User: The target is a Peptidase S51-like protein from Bacillales: MSKILLTSNGFFTDVIKQHFLQLIKGHLASKKATIITTASQQKQTNKFAIKAKEDLLRMGFNQVDFTDVEFDKPDSLENYDVIYINGGNPFYLLYHLKKSGADSILKKLAKQDIVFVGVVLEQLFLDKT
The starting binder is a nanobody: QVQLVETGGGLVQAGGSLRLSCAASGSNDRSTYYGWFRQAPGKEREFVATIWHASRLHYYADSVKGRFTISRDNGKNMVYLQMHSLKPEDTAIYYCAALFKWHKRIMNGHLYWGQGTQVTVSS

Predicted structure:
């Protein structure tokens, strides 16, 4: 079953941070995270994405990357323990998730022990009525 | 609760034009993102156009670039889709969609859909 944390401002409170840490099992130093920046036209220069990366590294993650499925191959998403979905325009994000095939990969990962963090993650699967 | 109502659909010959409207009610729209989607019979709902909240930025699916224009009326919670050079493959139910924030510190964004308006383009 997928582990999902919904947040619009990353880890801005200790409560949100503690909920996130409860979802993750094991040593953070062995874990990799990626931040999907596709929803923002600023991509990896988006200030909230940069803050999220800083927060994850400060928590002790081994590696924190940015992924933009508008231009990047989405297969790399399978290499991470945490998928952080950065905010922006959710319809722009949905379009590129479907166009790139990342939507199928994320649906597959959601059935595994992968932690998802972000804004409106559940609405990314709009074809479920 | 937020309600979205689409109007402006109809029957049109290929090469024709239509303007779709989406009225949003029951919301403060300062933090709202809007989009248009469409669904042809037997197909999945597909993205058409979106407009960023509080900016002039818009984005279009490749299939409609240069033919469709999304816009909004800042004072009236209205979003428009102007469609030109319509093709039979544009035939679909067109849906307005919106995302609203409840609280700036914690966002449980709710994705709202209208009931849709039919656009039929005859050859």
């Amino acid at each position: 079953m997928s582990k999902i944390l919904l947040t619009s401002n990353g880890f801005f409170t200790d409560v949100i941070k503690q909920h996130f840490l409860q979802l993750i099992k094991g040593h953070l130093a062995s874990k990799k995270a990626t931040i999907i920046t596709t929803a923002s036209q600023q991509k990896q220069t988006n200030k909230f994405a940069i803050k999220a990366k800083e927060d994850l590294l400060r928590m002790g993650f081994n590696q924190v990357d940015f992924t933009d499925v508008e231009f990047d191959k989405p297969d790399s998403l399978e290499n991470y323990d945490v998928i952080y979905i950065n905010g922006g325009n959710p319809f722009y994000l949905l379009y590129h998730l479907k166009k790139s095939g990342a939507d199928s990969i994320l649906k597959k990962l959601a059935k595994q022990d992968i932690v998802f963090v972000g804004v409106v993650l559940e609405q990314l699967f709009l074809d479920k009525t | 609760q937020v309600q979205l109502v689409e109007t402006g659909g109809g029957l049109v010959q290929a090469g024709g034009s239509l303007r779709l409207s989406c009225a949003a009610s029951g919301s403060n729209d300062r933090s709202t993102y809007y989009g248009w989607f469409r669904q042809a019979p037997g197909k999945e709902r597909e993205f058409v156009a979106t407009i960023w909240h509080a900016s002039r930025l818009h984005y279009y699916a490749d299939s409609v670039k240069g033919r469709f224009t999304i816009s909004r009326d800042n004072g009236k919670n209205m979003v428009y889709l102007q469609m030109h050079s319509l093709k039979p493959e544009d035939t679909a139910i067109y849906y307005c969609a919106a995302l609203f924030k409840w609280h700036k510190r914690i966002m449980n964004g709710h994705l709202y859909w209208g009931q849709g308006t039919q656009v039929t383009v005859s050859s």
Where do they meet?

Advisor: Numbering runs sequentially along each chain, without an antibody scheme. The site centers on the target's N89, P90, F91, Y92 and Y95. The binder's CDR1 and CDR3 meet P90 and F91, CDR2 meets Q41, N89 and Y92, and the framework rests against F91 and Y95. All structures and binding effects here are computed, not measured.

User: The binder's A97, in CDR3, touches the target's F91. What does A to F at position 97 do?

Advisor: The mutant comes out behind in the prediction, so the parent sequence stays. It has no reliable pose, perhaps because a second ring cannot fit beside F91.

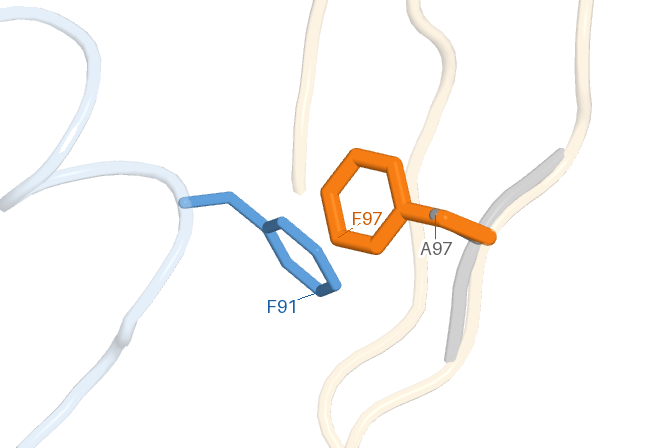
A to F at position 97, overlaid on the parent's pose near F91, with the old side chain gray, the new orange and target residues blue. Throughout, dashed lines are the polar contacts of just the one model drawn; the discussion ignores those that don't recur across predictions.

User: Consider T to H at position 50, Y to V at position 59 and M to W at position 107. T50 hydrogen-bonds to the target's N89, Y59 lies against its Y92, Y95 and H96, and M107 touches its V119.

Advisor: This is a predicted loss, with no dependable pose, and is dropped. A lost hydrogen bond, lost aromatic packing or crowding could each be responsible.

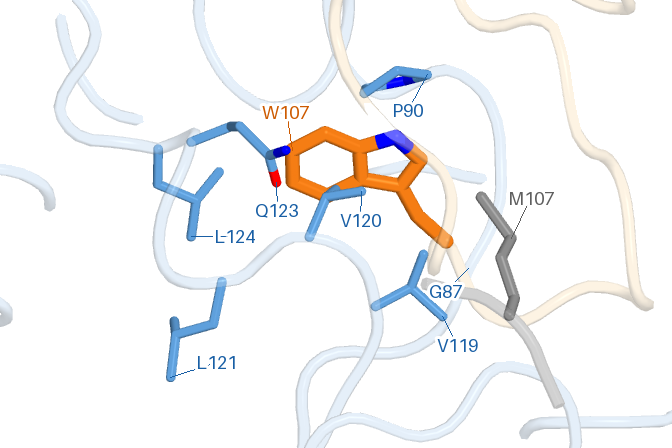
M to W at position 107, overlaid on the parent's pose near target G87, P90 and V119.

User: What about Y to N at position 33, L to H at position 99 and L to M at position 111? On the target, Y33 covers G88 through F91, L99 touches P90, and L111 touches F91 and Q123.

Advisor: The mutant is expected to be a much stronger binder and becomes the parent sequence. The pose shifts: N33 touches only N89, while H99 and M111 each meet both P90 and F91. The binder's M107 also reaches the target's F48, and N108 its S8 and V119. Removing the bulky tyrosine may let CDR3 settle closer, but no change is isolated.

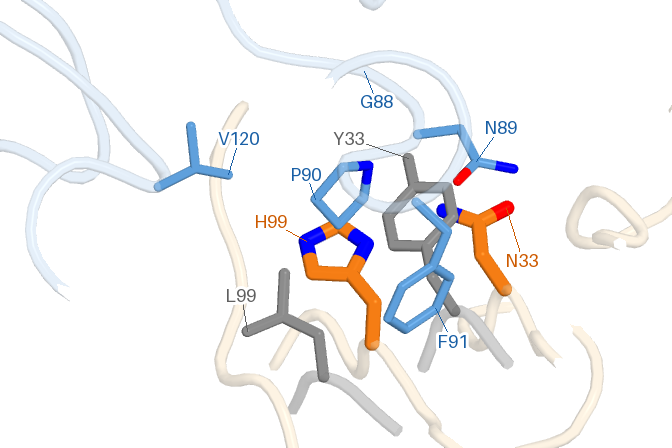
Y to N at position 33 and L to H at position 99, with target N89, P90 and F91.

User: G35 grazes the target's F91, while M107 touches its F48 and shares a backbone hydrogen bond with its S8. How do G to E at position 35 and M to Q at position 107 fare?

Advisor: They come out far behind in the prediction and are discarded. The pose is uncertain, but placing charged or polar groups beside these nonpolar rings may be costly.

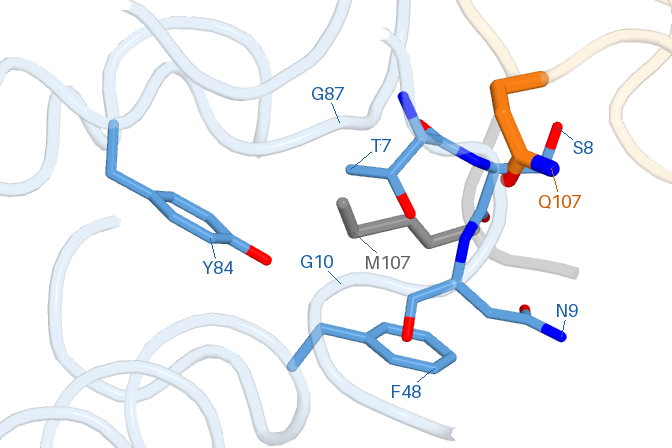
M to Q at position 107, overlaid on the parent's pose near target S8 and F48.

User: And N to D at position 33 with I to V at position 106? N33 touches the target's N89, and I106 its S8.

Advisor: Predicted binding is about level, and the parent sequence stays. D33 keeps the N89 contact, while V106 only brushes the target's S8, N9 and F48. Aspartate's similar shape probably lets it stand in for asparagine.

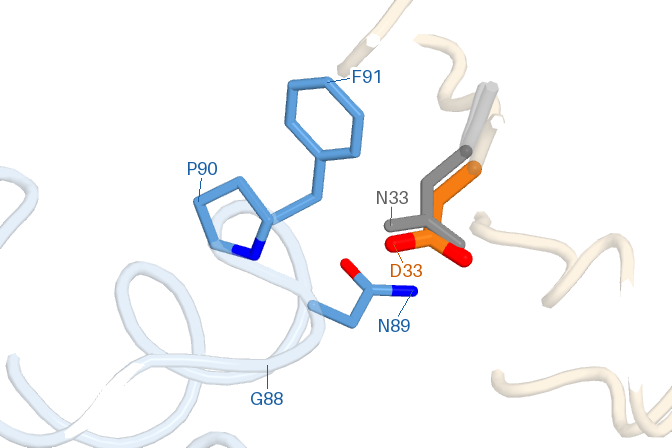
N to D at position 33, with target N89 and its neighbors.

User: H53, in CDR2, makes no lasting contact with the target. What about H to V at position 53?

Advisor: It is a predicted gain and joins the parent sequence. V53 makes no lasting contact either, so contacts do not explain the result. An effect on loop shape is possible.

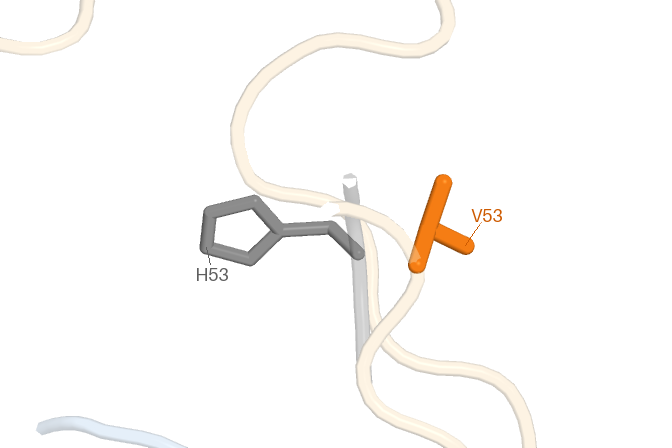
H to V at position 53, with no target residue close enough to draw.

User: Take H to W at position 99 and I to S at position 106. H99 rests on the target's P90 and F91, and I106 on its S8.

Advisor: The mutant is a better predicted binder, and both changes carry forward. W99 keeps the same partners, and S106 hydrogen-bonds to S8. The binder's W102 now touches S8, H103 hydrogen-bonds to it, and N108 bonds to the backbone of the target's G118. A broader ring on the nonpolar patch and a hydroxyl beside the polar loop may both help.

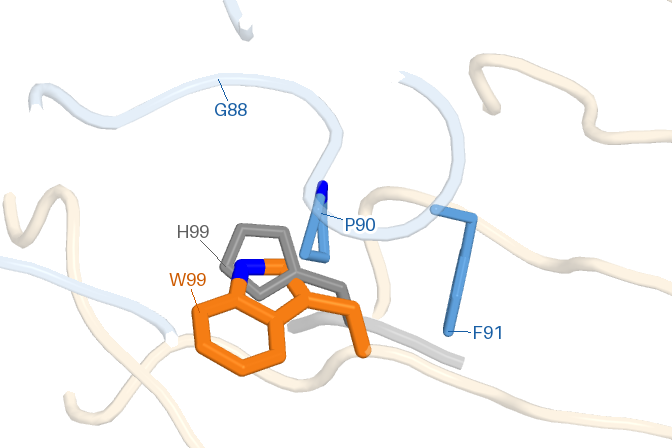
H to W at position 99, with target G88, P90 and F91.

User: Y34 has only glancing contact with the target's F91. What follows from Y to K at position 34?

Advisor: A large predicted loss follows, so Y34 stays. K34 still skims F91, and the binder's N33 and W102 even gain contacts with the target's G88 and L6, respectively. The contacts leave the loss unexplained; the tyrosine may support the nanobody's own structure.

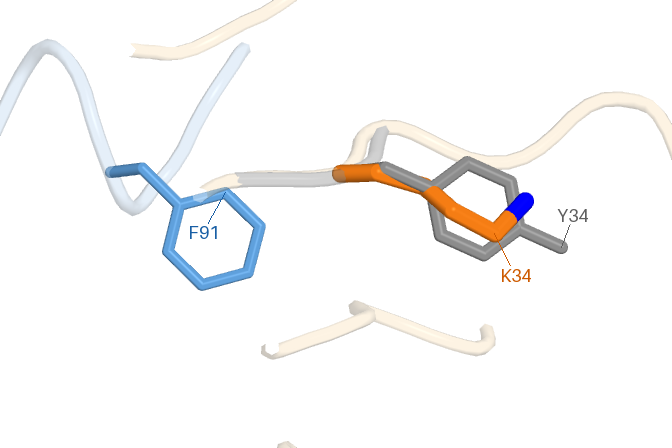
Y to K at position 34, with target F91.

User: W52 lies against the target's Q41, N89 and Y92, and R105 brushes its N9 and F48. What of W to Q at position 52 with R to S at position 105?

Advisor: That mutant is expected to be a weaker binder and is set aside. Q52 only grazes N89. The binder's Y59 leaves the target's Y95 and H96 and hydrogen-bonds to Q41, while S105 makes a backbone hydrogen bond to N9. The new bonds apparently cannot replace the aromatic packing.

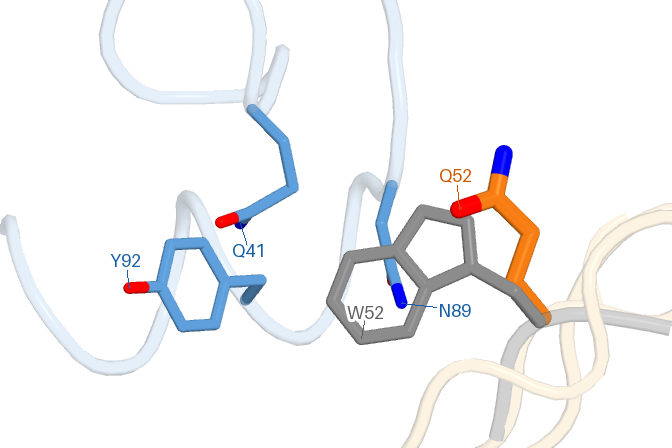
W to Q at position 52, with target Q41, N89 and Y92.

User: How about W to H at position 99 and S to P at position 106? W99 covers the target's P90 and F91, and S106 hydrogen-bonds to its S8.

Advisor: The pair comes out behind in the prediction and is not kept. H99 retains both partners and P106 makes a backbone hydrogen bond to S8, but the binder's W102, H103 and M107 lose interactions with S8. Proline may distort the loop, though the smaller ring at 99 could also matter.

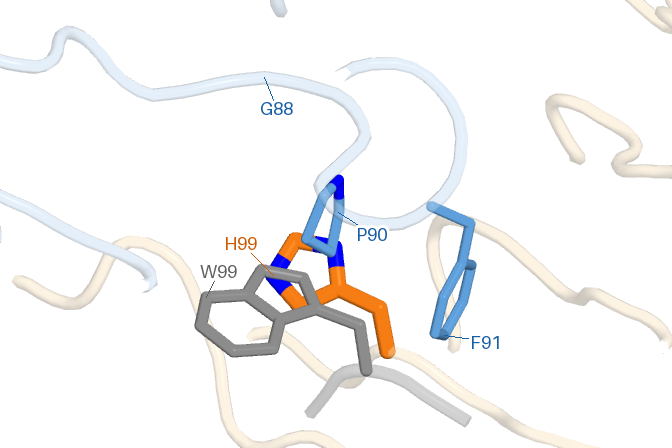
W to H at position 99, with target G88, P90 and F91.

User: H103 hydrogen-bonds to the target's S8. What does H to N at position 103 do?

Advisor: Predicted binding hardly moves, and the parent sequence stands. N103 has no lasting target contact, so that bond seems dispensable, perhaps because other CDR3 residues also hold S8.

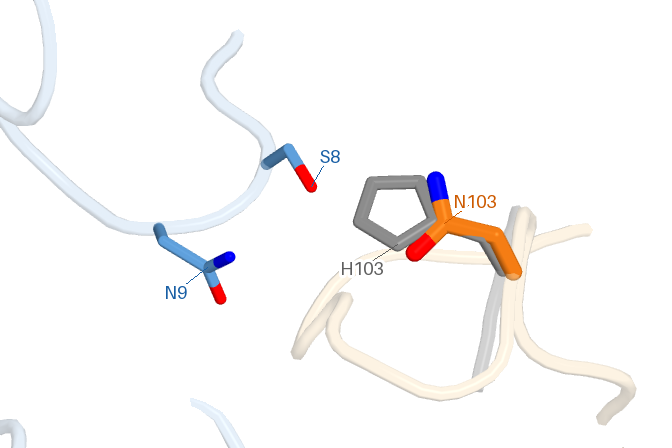
H to N at position 103, with target S8 and N9.

User: In the parent sequence, N33 now touches the target's N89, P90 and F91. What about N to S at position 33?

Advisor: This gives a poorer predicted binder, so N33 remains. S33 keeps N89 and F91 but misses P90, suggesting that serine is too short to fill the space.

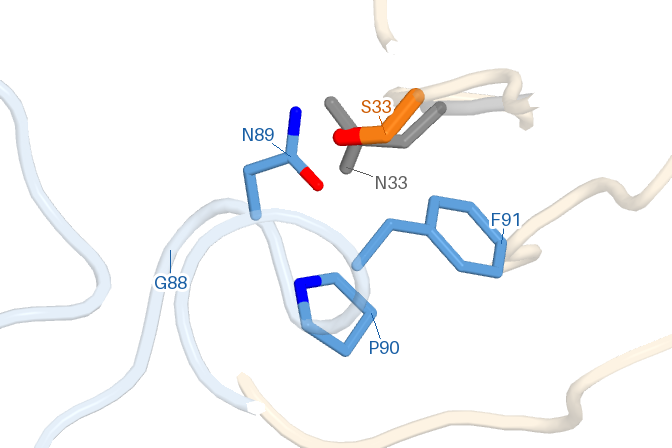
N to S at position 33, with target N89, P90 and F91.

User: Consider W to F at position 52 and N to S at position 108. W52 meets the target's Q41, N89 and Y92; N108 touches its V119 and hydrogen-bonds to the backbone of T7 and G118.

Advisor: The predicted loss is large, and neither is kept. F52 retains all three partners. S108 keeps the T7 bond and touches S8 but loses G118 and V119. The binder's H103 and S106 lose their S8 bonds, although N33 gains one to the target's N89. A loosened CDR3 is a plausible cause, but the smaller ring may contribute.

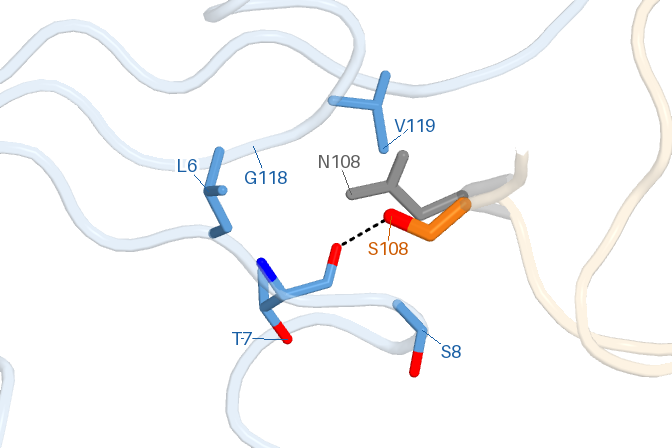
N to S at position 108, with target T7, S8, G118 and V119.

User: And Y to F at position 34, A to P at position 98 and N to A at position 108? Y34 and A98 skim the target's F91, and N108 holds its T7, G118 and V119.

Advisor: This mutant is expected to be a far weaker binder and is dropped. No trustworthy pose emerges. Alanine cannot make side-chain hydrogen bonds and proline may strain the base of CDR3, but the three effects cannot be separated.

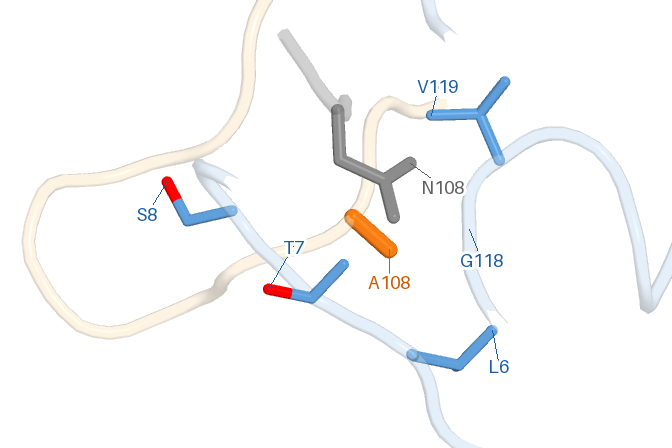
N to A at position 108, overlaid on the parent's pose near target T7, G118 and V119.

User: I51 makes slight contact with the target's N89. How does I to S at position 51 fare?

Advisor: It comes out far behind in the prediction, so I51 stays. S51 makes the same faint contact, which explains nothing. Isoleucine here usually faces a nanobody's core and may brace CDR2.

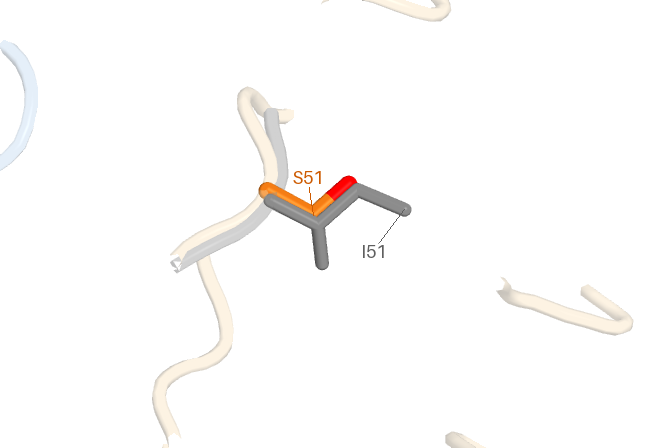
I to S at position 51, with no target residue close enough to draw.

User: What about W to D at position 52 and W to H at position 99? W52 rests on the target's Q41, N89 and Y92, and W99 on its P90 and F91.

Advisor: The result is a much poorer predicted binder, which is not kept. H99 retains its partners, but D52 only brushes N89. The binder's Y59 loses the target's Y95 and H96, and H103 loses its S8 bond. Y59 also slips with glutamine at 52, suggesting that a ring there steadies this side.

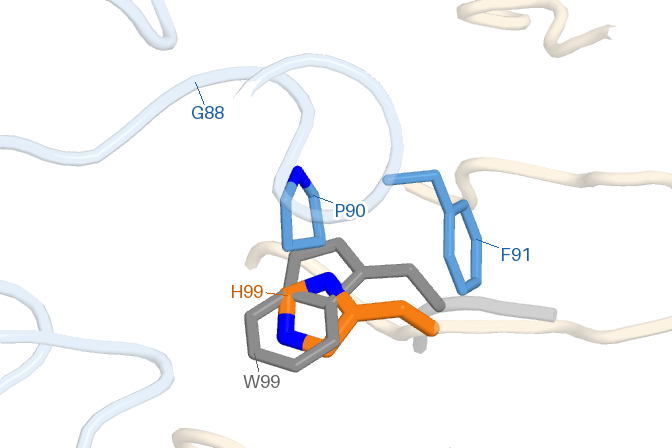
W to H at position 99, with target G88, P90 and F91.

User: Which design is best overall?

Advisor: The parent sequence carrying N33, V53, W99, S106 and M111 comes out far ahead of the start in the prediction, with a confidently modelled interface: QVQLVETGGGLVQAGGSLRLSCAASGSNDRSTNYGWFRQAPGKEREFVATIWVASRLHYYADSVKGRFTISRDNGKNMVYLQMHSLKPEDTAIYYCAAWFKWHKRSMNGHMYWGQGTQVTVSS

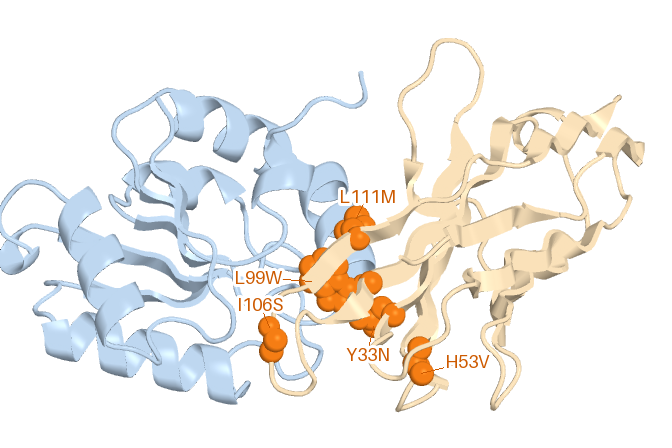
The final complex, target pale blue and binder pale orange, with side chains that differ from the start as orange spheres.

User: What does this target want from a binder?

Advisor: The predictions favor nonpolar cover for the target's P90 and F91, supplied by the binder's F37, F47, W99, M111 and small A97, with a medium-sized asparagine alongside at 33. They favor aromatic W52 and Y59 against the target's Y92 and its neighbors, with T50 hydrogen-bonding to N89. Around the target's T7, S8 and G118, they favor hydrogen bonds from the side chains of S106 and N108 and the backbone of M107. Several of these preferences rest on combined changes. The binder's E44 and D62, never varied, form salt bridges with target lysines.

The predictions argue against bulk at 97, serine at 33, polar replacements for W52 and probably proline at 98 or 106. They also favor keeping Y34 and I51, which seem to matter despite scant contact with the target.